The target is a SnoaL-like domain-containing protein from Paracoccaceae, and the binder is a nanobody; residues are numbered sequentially along each chain shown.

Target: MSRLSMIDAWLNDVWGEGRLDRIDSLFATEAQANGLMPGLELRPEEFRELVPALRVHLRDIKITVLRHCETEDWLWTLLQIDGTAAQSGHHVCFNGQLAMRFEGDRIAEAYNNYDVIALFEEIELLPRDTIALCLSGESLA

Starting nanobody: QVQLVESGGALVQPGGSLRLSCAASGFTSRPGAKRWYRQAPGKEREWVAGMIIPIDMLSYEDSVKGRFTISRDDARNTVYLQMNSLKPEDTAVYYCNVYRGTHYWGQGTQVTVSS

Structure prediction before any mutation:
Amino acid sequence: MSRLSMIDAWLNDVWGEGRLDRIDSLFATEAQANGLMPGLELRPEEFRELVPALRVHLRDIKITVLRHCETEDWLWTLLQIDGTAAQSGHHVCFNGQLAMRFEGDRIAEAYNNYDVIALFEEIELLPRDTIALCLSGESLA
Amino acid sequence: QVQLVESGGALVQPGGSLRLSCAASGFTSRPGAKRWYRQAPGKEREWVAGMIIPIDMLSYEDSVKGRFTISRDDARNTVYLQMNSLKPEDTAVYYCNVYRGTHYWGQGTQVTVSS
Repeated sequence: MSRLSMIDAWLNDVWGEGRLDRIDSLFATEAQANGLMPGLELRPEEFRELVPALRVHLRDIKITVLRHCETEDWLWTLLQIDGTAAQSGHHVCFNGQLAMRFEGDRIAEAYNNYDVIALFEEIELLPRDTIALCLSGESLA
Repeated sequence: QVQLVESGGALVQPGGSLRLSCAASGFTSRPGAKRWYRQAPGKEREWVAGMIIPIDMLSYEDSVKGRFTISRDDARNTVYLQMNSLKPEDTAVYYCNVYRGTHYWGQGTQVTVSS
């Protein structure tokens, strides 16, 4: 099984199906995930708690690999994330990127970049046009 | 400079309780996580519990779930580990860890559980 196929299945099992048992099977012992919380490396045990926290707000999550690149021990993916806002029932779609370094067939480190402002606007936890308001100098706090 | 100072380690009997403290100073901004690790003699340092701040998302290593509780006191800039129902297997040096661009560690505090 290719690294791409394994990651594609894993992302949908964990995020889409909520299969938290799949988290430890992919990560190396000292692995960390970056970019999910600002300035913070997450351990697999902490990632296990983050998944349900998101799934309260976003149902029917489906992750599609749009593009990828693999070189030596690194895999980079461009992702589309689809889901349903739990409160409104509206469709949510946003993009992200995930880069991973492998040791064998396990992830040793991961780097995430997702359009979380789009996500939180779509689930109505941030006001619409948040980026534009901030660029105009408006404090949203 | 950044400092982390652990305290509260002691010798206790099995089934006993201890509360560890980690006082932090010298951070210029709020850390994103505070964590406890432990290291038994001849073993690798292992993660025990963590808190993601500010939402206080708590996580625990399976062998301590239900027995240990992580908490914090912002006024004292301190994080705690309440350890109940202690077992001989909990014997270790306990380290406070804060991650902010790099890992910061305290010097550790010894916990010994023996009858």

Every structure and every outcome described here is computed by a model, and none has been measured in an experiment.

### Design 1: G101Q

Gly101 lies in CDR3 of the binder. For predicted binding to the target, is the G101Q variant an upgrade or a downgrade on the starting design?

Neither; it is predicted to be a sideways move, and the starting design stays the parent. Gly101 has no steady contact with the target, and Gln101 only grazes the target's Gly39. A polar side chain that reaches so little of the target probably has little to add.

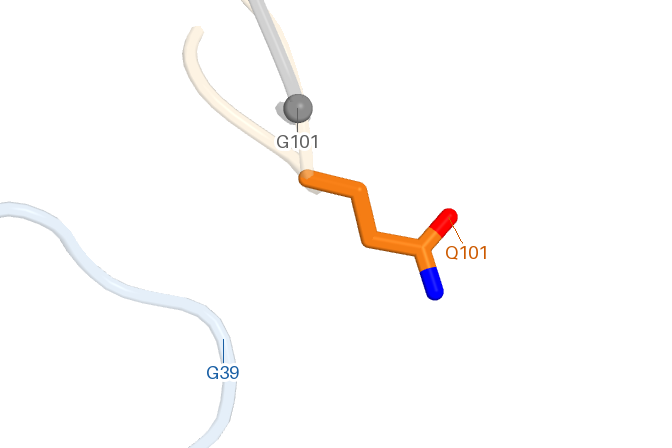
G101Q near the target's Gly39, with the old side chain in gray, the new one in orange and the target's residues in blue. Dashes in these pictures mark polar contacts in a single prediction; the text goes by what most predictions agree on, which may be fewer bonds.

### Design 2: L58R

Leu58 sits in CDR2. Is the L58R variant a predicted improvement over the parent?

No, it is predicted to be on par, and the parent is kept. Leu58 lightly touches the target's Glu49, and so does Arg58. Opposite charges could attract here, but the model shows no salt bridge, which may be why the new charge brings no gain. Elsewhere, the binder's Arg35 now also rests against the target's Arg43, without a visible benefit.

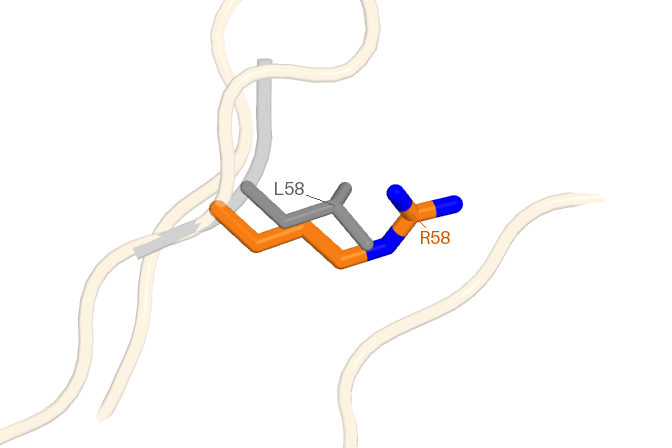
L58R, where no target residue is close enough to be drawn.

### Design 3: G32S

Gly32 belongs to CDR1. What is the expected binding outcome of G32S?

Probably unchanged binding, so the parent stays as it is. Both Gly32 and Ser32 make only slight contact with the target's Leu40. Serine is small and polar, so it probably offers a leucine little. Two contacts appear elsewhere: the binder's Arg35 lies against the target's Arg43, and its Asp62 forms a salt bridge with the target's Arg48. Why these don't lift the prediction is not clear from the contacts.

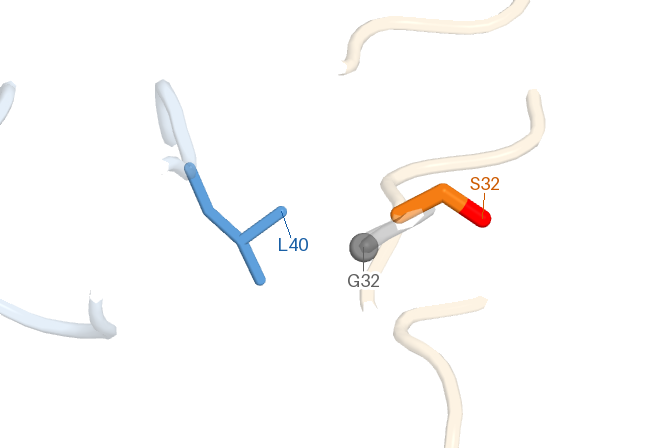
G32S beside the target's Leu40.

### Design 4: R35N

Arg35 is a CDR1 residue. Could R35N boost the binder's predicted binding to the target?

No, it likely reduces binding, and by a large margin; the parent is retained. In the parent, the Arg35 side chain hydrogen-bonds to the backbone of the target's Glu41, and it both rests against Glu46 and forms a salt bridge with it. With Asn35, the model no longer settles on a reliable placement of the binder. Asparagine is shorter and uncharged, so it cannot form that salt bridge, which probably accounts for much of the loss.

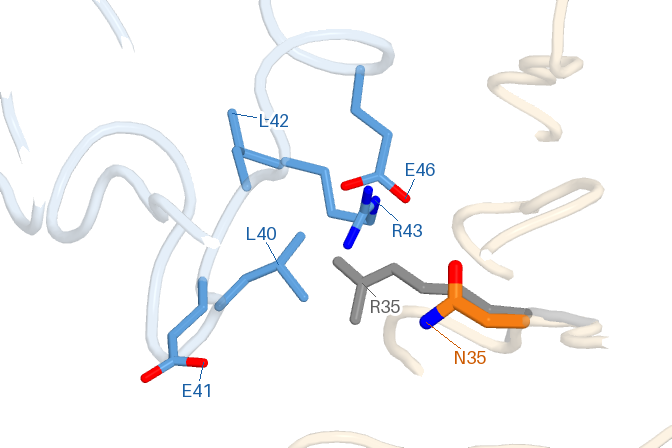
R35N laid onto the earlier design's pose, near the target's Leu40, Glu41, Leu42, Arg43 and Glu46.

### Design 5: S59L

Ser59 is in CDR2. Consider the statement: S59L would impair predicted recognition of the target. Is it true?

True, recognition is predicted to be impaired, and severely, so the parent does not change. Ser59 sits against the target's Glu46. Once leucine replaces it, the predicted complex loses its dependable arrangement. Leucine is much larger than serine, and one possible reading is that a side chain of this length is hard to accommodate here.

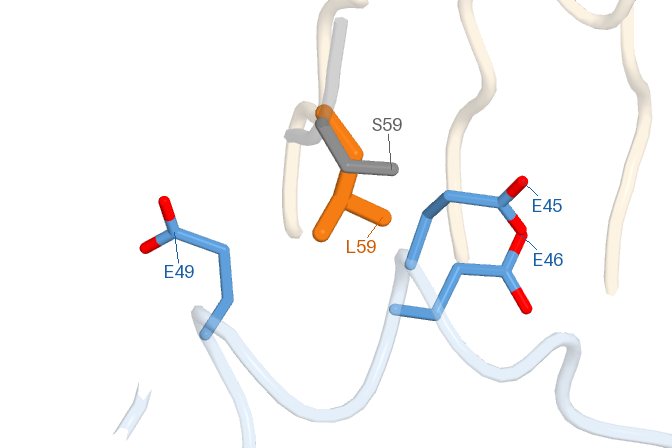
S59L near the target's Glu45, Glu46 and Glu49.

### Design 6: L58M

This substitution returns to Leu58 in CDR2. How does L58M rate as a modification to the binder's predicted binding?

Neutral, most likely, and the parent carries on unaltered. Leucine and methionine are both hydrophobic and similar in size, and each makes only a passing contact with the target's Glu49. Exchanging one for the other at so lightly used a position probably changes little.

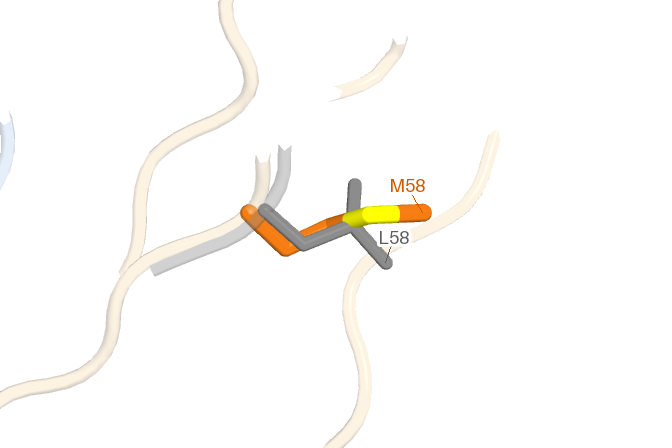
L58M, where no target residue is close enough to be drawn.

### Design 7: R100Q

Arg100 is in CDR3. For predicted binding, is the R100Q variant an upgrade or a downgrade?

An upgrade, according to the prediction, and R100Q is carried forward in the new parent. The substitution swaps a positively charged side chain for a neutral polar one. Neither Arg100 nor Gln100 has a steady contact with the target, so the contacts do not explain the gain.

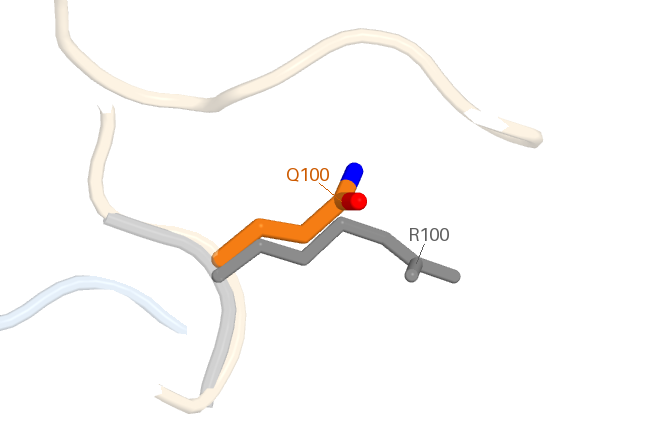
R100Q, where no target residue is close enough to be drawn.

### Design 8: M57N

Met57 is a CDR2 residue. Is the M57N variant a predicted improvement over the parent?

No, it is predicted to be a step backward, and the parent is kept. Met57 lies against the target's Glu49 and Leu50. Asn57 stays against Glu49, and its side chain gains a hydrogen bond to that residue's backbone, but the contact with Leu50 disappears. The binder's Ile52 also loses its contact with Glu46. A polar side chain is a poor partner for leucine, and the new hydrogen bond probably does not make up for that.

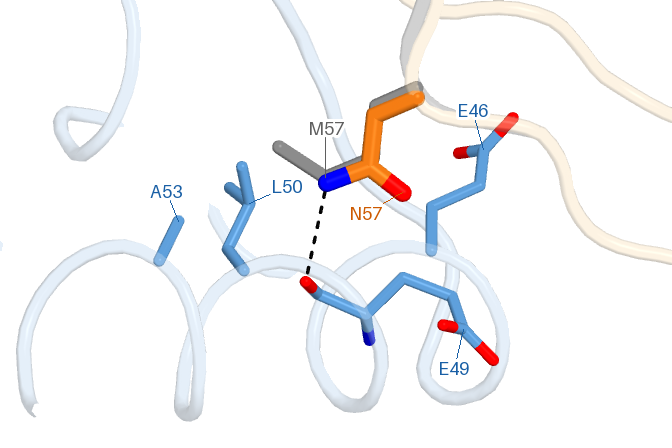
M57N near the target's Glu46, Glu49, Leu50 and Ala53.

### Design 9: I52M

Ile52 sits in CDR2. What is the expected binding outcome of I52M?

Probably unchanged binding, with the parent staying in place. Ile52 rests on the target's Leu40, Leu42 and Glu46; Met52 keeps the two leucines and gives up Glu46. Both side chains are hydrophobic, so keeping the leucine contacts may be what holds the prediction level.

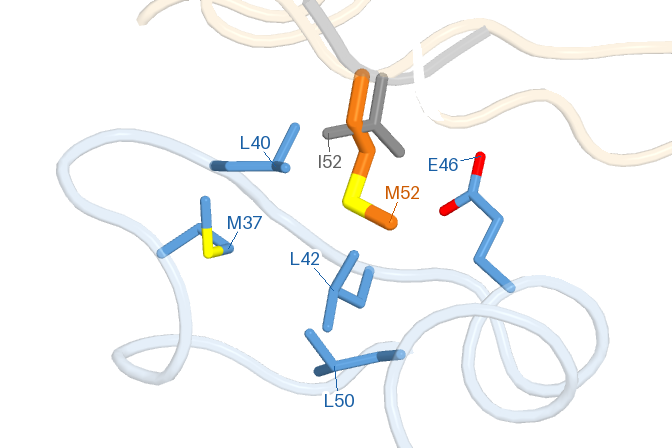
I52M near the target's Met37, Leu40, Leu42, Glu46 and Leu50.

### Design 10: S59V

Ser59 in CDR2 is varied again, this time to valine. Could S59V boost the binder's predicted binding?

No, binding likely stays level, and the parent remains. Ser59 touches the target's Glu46, while Val59 reaches Glu45, Glu46 and Glu49. The binder's Tyr37 also gains a hydrogen bond to the target's Arg43. The wider contact may bring little because valine is nonpolar and its new neighbors are acidic. Valine is shorter than the leucine tried here earlier, which fits the idea that length matters at this position.

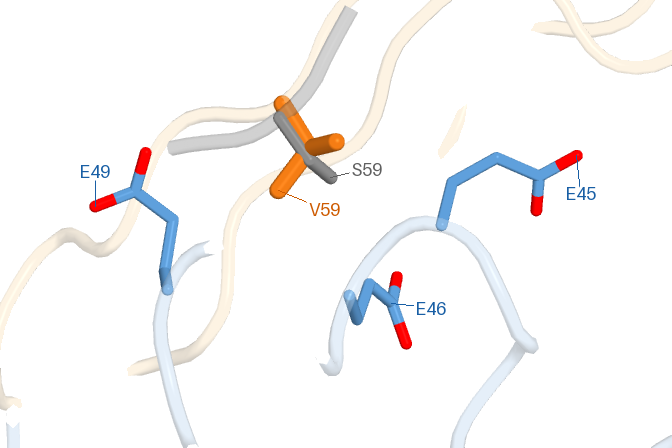
S59V near the target's Glu45, Glu46 and Glu49.

### Design 11: G32Y

Gly32 in CDR1 now becomes a large aromatic residue. Consider the statement: G32Y would impair predicted recognition of the target. Is it true?

Not true; recognition is predicted to hold steady, and the parent is unchanged. Gly32 just brushes the target's Leu40, whereas Tyr32 lies against Pro38, Gly39 and Leu40. The larger side chain plainly covers more of the target, yet the prediction does not improve, and the contacts do not show why.

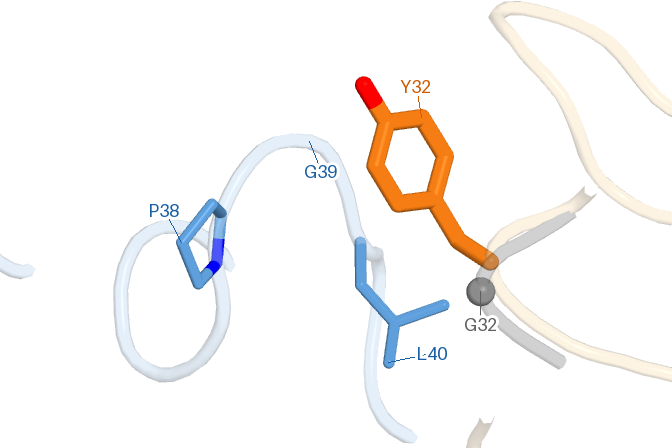
G32Y near the target's Pro38, Gly39 and Leu40.

### Design 12: Y99Q

Tyr99 lies in CDR3. How does Y99Q rate as a modification to the binder's predicted binding?

Beneficial, most likely, and Y99Q joins R100Q in the new parent. Tyr99 rests against the target's Leu40 and Glu41, while Gln99 keeps only Leu40. An aromatic side chain gives way to a smaller polar one, and contact is lost rather than gained. The contacts therefore leave the improvement unexplained.

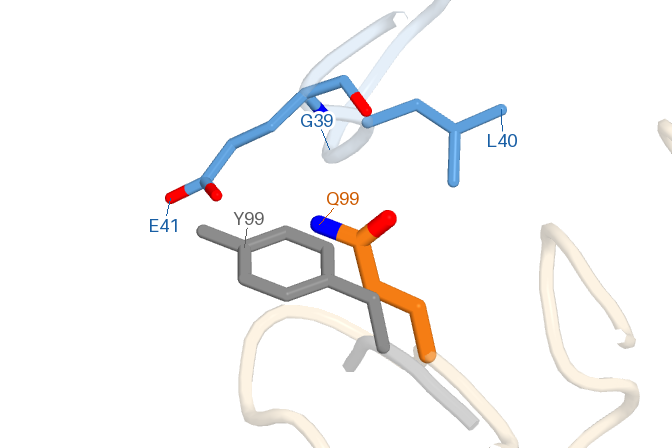
Y99Q near the target's Gly39, Leu40 and Glu41.

### Design 13: G101Q

The first substitution is tried again in CDR3, now beside Gln99 and Gln100. For predicted binding, is the G101Q variant an upgrade or a downgrade?

Neither; it is again predicted to be a sideways move, and the parent keeps Gly101. In this parent, Gly101 lightly touches the target's Gly39. Gln101 rests against Gly39 more fully, and the two residues share a hydrogen bond between their backbones. That bond does not use the glutamine side chain, so the side chain itself may contribute little.

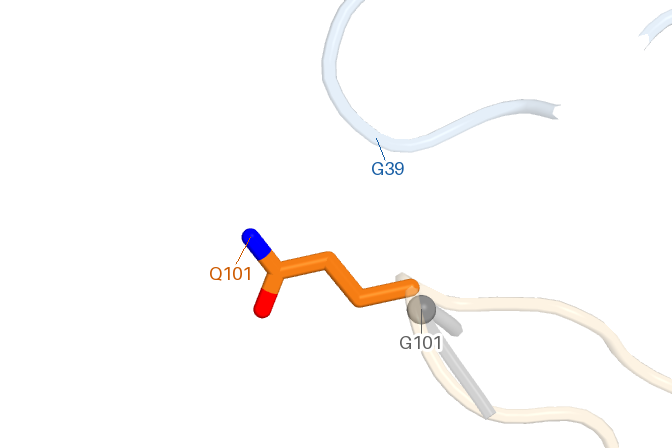
G101Q near the target's Gly39.

### Design 14: I53V

Ile53 is in CDR2. Is the I53V variant a predicted improvement over the parent?

No, it is predicted to be on par, so the parent stands. Isoleucine and valine are both branched and hydrophobic, with valine slightly smaller. Neither has a steady contact with the target, so a change this mild probably has little to act on.

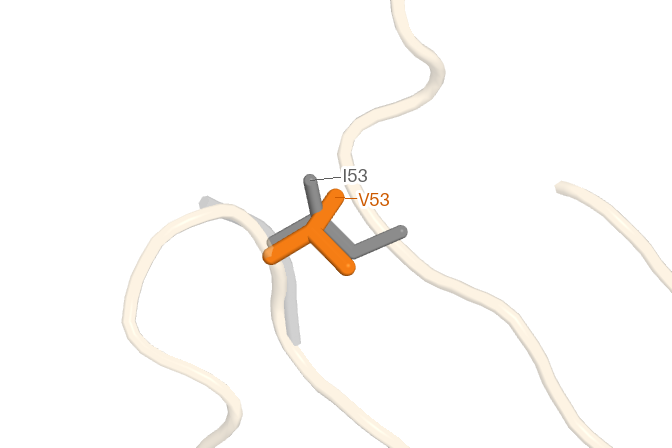
I53V, where no target residue is close enough to be drawn.

### Design 15: S59K

Position 59 in CDR2 is tested with a positive charge. What is the expected binding outcome of S59K?

Probably much diminished binding, and the parent keeps Ser59. In this parent, Ser59 makes light contact with the target's Glu45, Glu46 and Glu49. Three acidic neighbors might seem to invite a lysine, yet the model finds no trustworthy placement for the variant. Lysine, like leucine, is long, so length may again be the problem, whatever the charge.

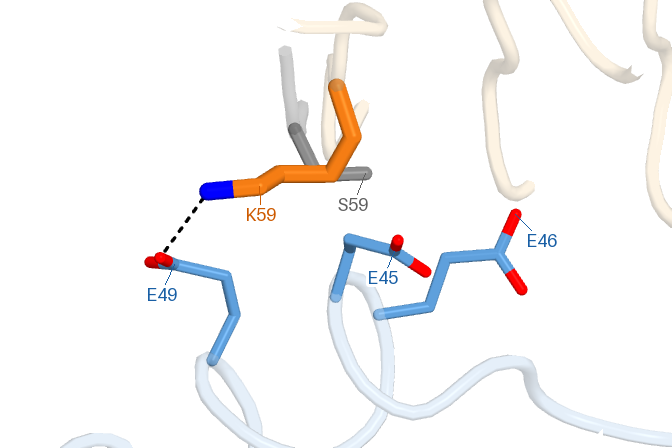
S59K near the target's Glu45, Glu46 and Glu49.

### Design 16: R35K

Arg35 in CDR1 is replaced by the other long, positively charged residue. Could R35K boost the binder's predicted binding?

No, it likely reduces binding, and the parent retains Arg35. Lys35 keeps the salt bridge with the target's Glu46 but loses the hydrogen bond to the backbone of Glu41. The binder's Ile52 also loses its contact with Leu42. Positive charge alone seems not to be enough here; the missing hydrogen bond is a likely part of the cost.

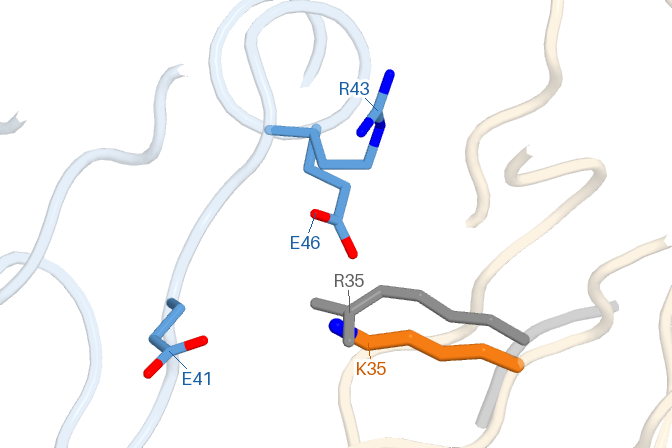
R35K near the target's Glu41, Arg43 and Glu46.

### Design 17: R35Q

The same CDR1 position now receives a neutral polar residue. Consider the statement: R35Q would impair predicted recognition of the target. Is it true?

True, recognition is predicted to be impaired, and the parent is kept. Gln35 has only a faint contact with the target's Glu46. The salt bridge to Glu46 and the hydrogen bond to the backbone of Glu41 are both gone, as is the contact between the binder's Ile52 and Leu42. Glutamine carries no charge, so it cannot replace the salt bridge, which probably contributes to the loss.

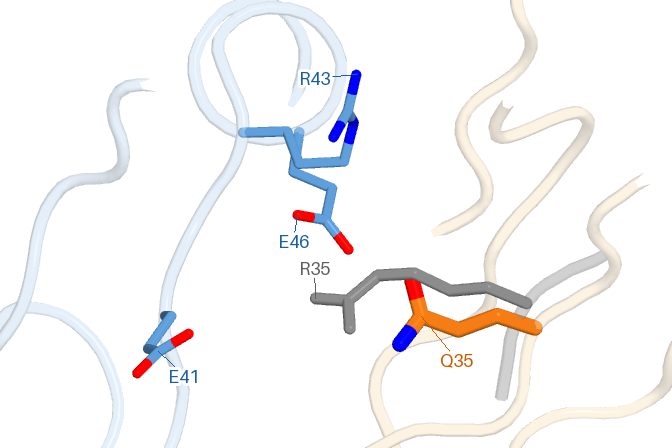
R35Q near the target's Glu41, Arg43 and Glu46.

### Design 18: M57I

Met57 in CDR2 is exchanged for another hydrophobic residue. How does M57I rate as a modification to the binder's predicted binding?

Beneficial, most likely, and M57I is carried forward. Ile57 rests against the target's Glu49 and Leu50, just as Met57 does, while the binder's Ile52 loses its contact with Leu40. Keeping a hydrophobic side chain beside Leu50 is sensible chemistry, but the contacts do not show why isoleucine should do better than methionine.

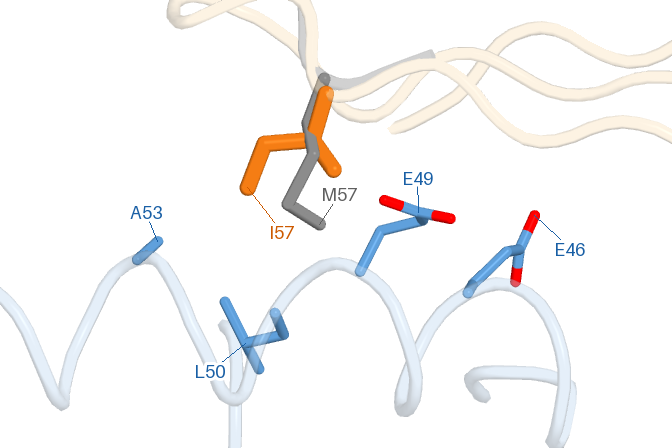
M57I near the target's Glu46, Glu49, Leu50 and Ala53.

### The best design

The overall best is this last design, which carries R100Q, Y99Q and M57I. It is predicted to bind far better than the starting nanobody, although the model is only moderately confident in its interface.

Final nanobody: QVQLVESGGALVQPGGSLRLSCAASGFTSRPGAKRWYRQAPGKEREWVAGMIIPIDILSYEDSVKGRFTISRDDARNTVYLQMNSLKPEDTAVYYCNVQQGTHYWGQGTQVTVSS

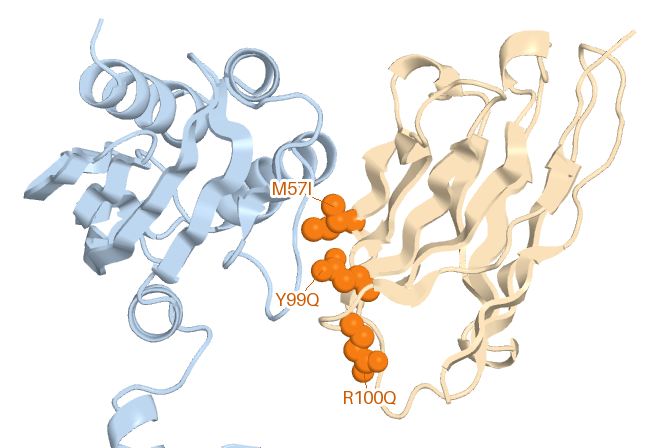
The whole final complex, with the target in pale blue, the binder in pale orange and the side chains that differ from the start as orange spheres.

### What this target wants from a binder

The predicted site combines acidic residues (Glu41, Glu45, Glu46, Glu49) with hydrophobic ones (Leu40, Leu42, Leu50), and the predictions favor a binder that serves both.

Binder position 35 has the clearest demand. Arginine pairs with Glu46 and hydrogen-bonds to the backbone of Glu41, and lysine, glutamine and asparagine are all predicted to be worse. Position 57 favors a hydrophobic side chain facing Leu50: isoleucine over methionine, with asparagine worse than methionine. Position 52 accepts isoleucine or methionine against the leucines.

Position 59 calls for restraint. Serine and valine are predicted to be equivalent, while leucine and lysine are strongly disfavored, so long side chains are best avoided there, even a positively charged one.

In CDR3, glutamine is favored over tyrosine at 99 and over arginine at 100. In the final model, the Gln99 side chain hydrogen-bonds to the backbone of Gly39 and Glu41, which may help, while the benefit at 100 remains unexplained. The substitutions tried at 32, 53, 58 and 101 make little predicted difference, so extra contact there is no promise of a gain.

Trp47, against Arg43 and Glu45, and His103, hydrogen-bonded to Glu41, also belong to the final interface, but neither is varied, so their importance is untested. Lys65 sits near the target's Arg48, a pairing of like charges that could be unfavorable and is also untested.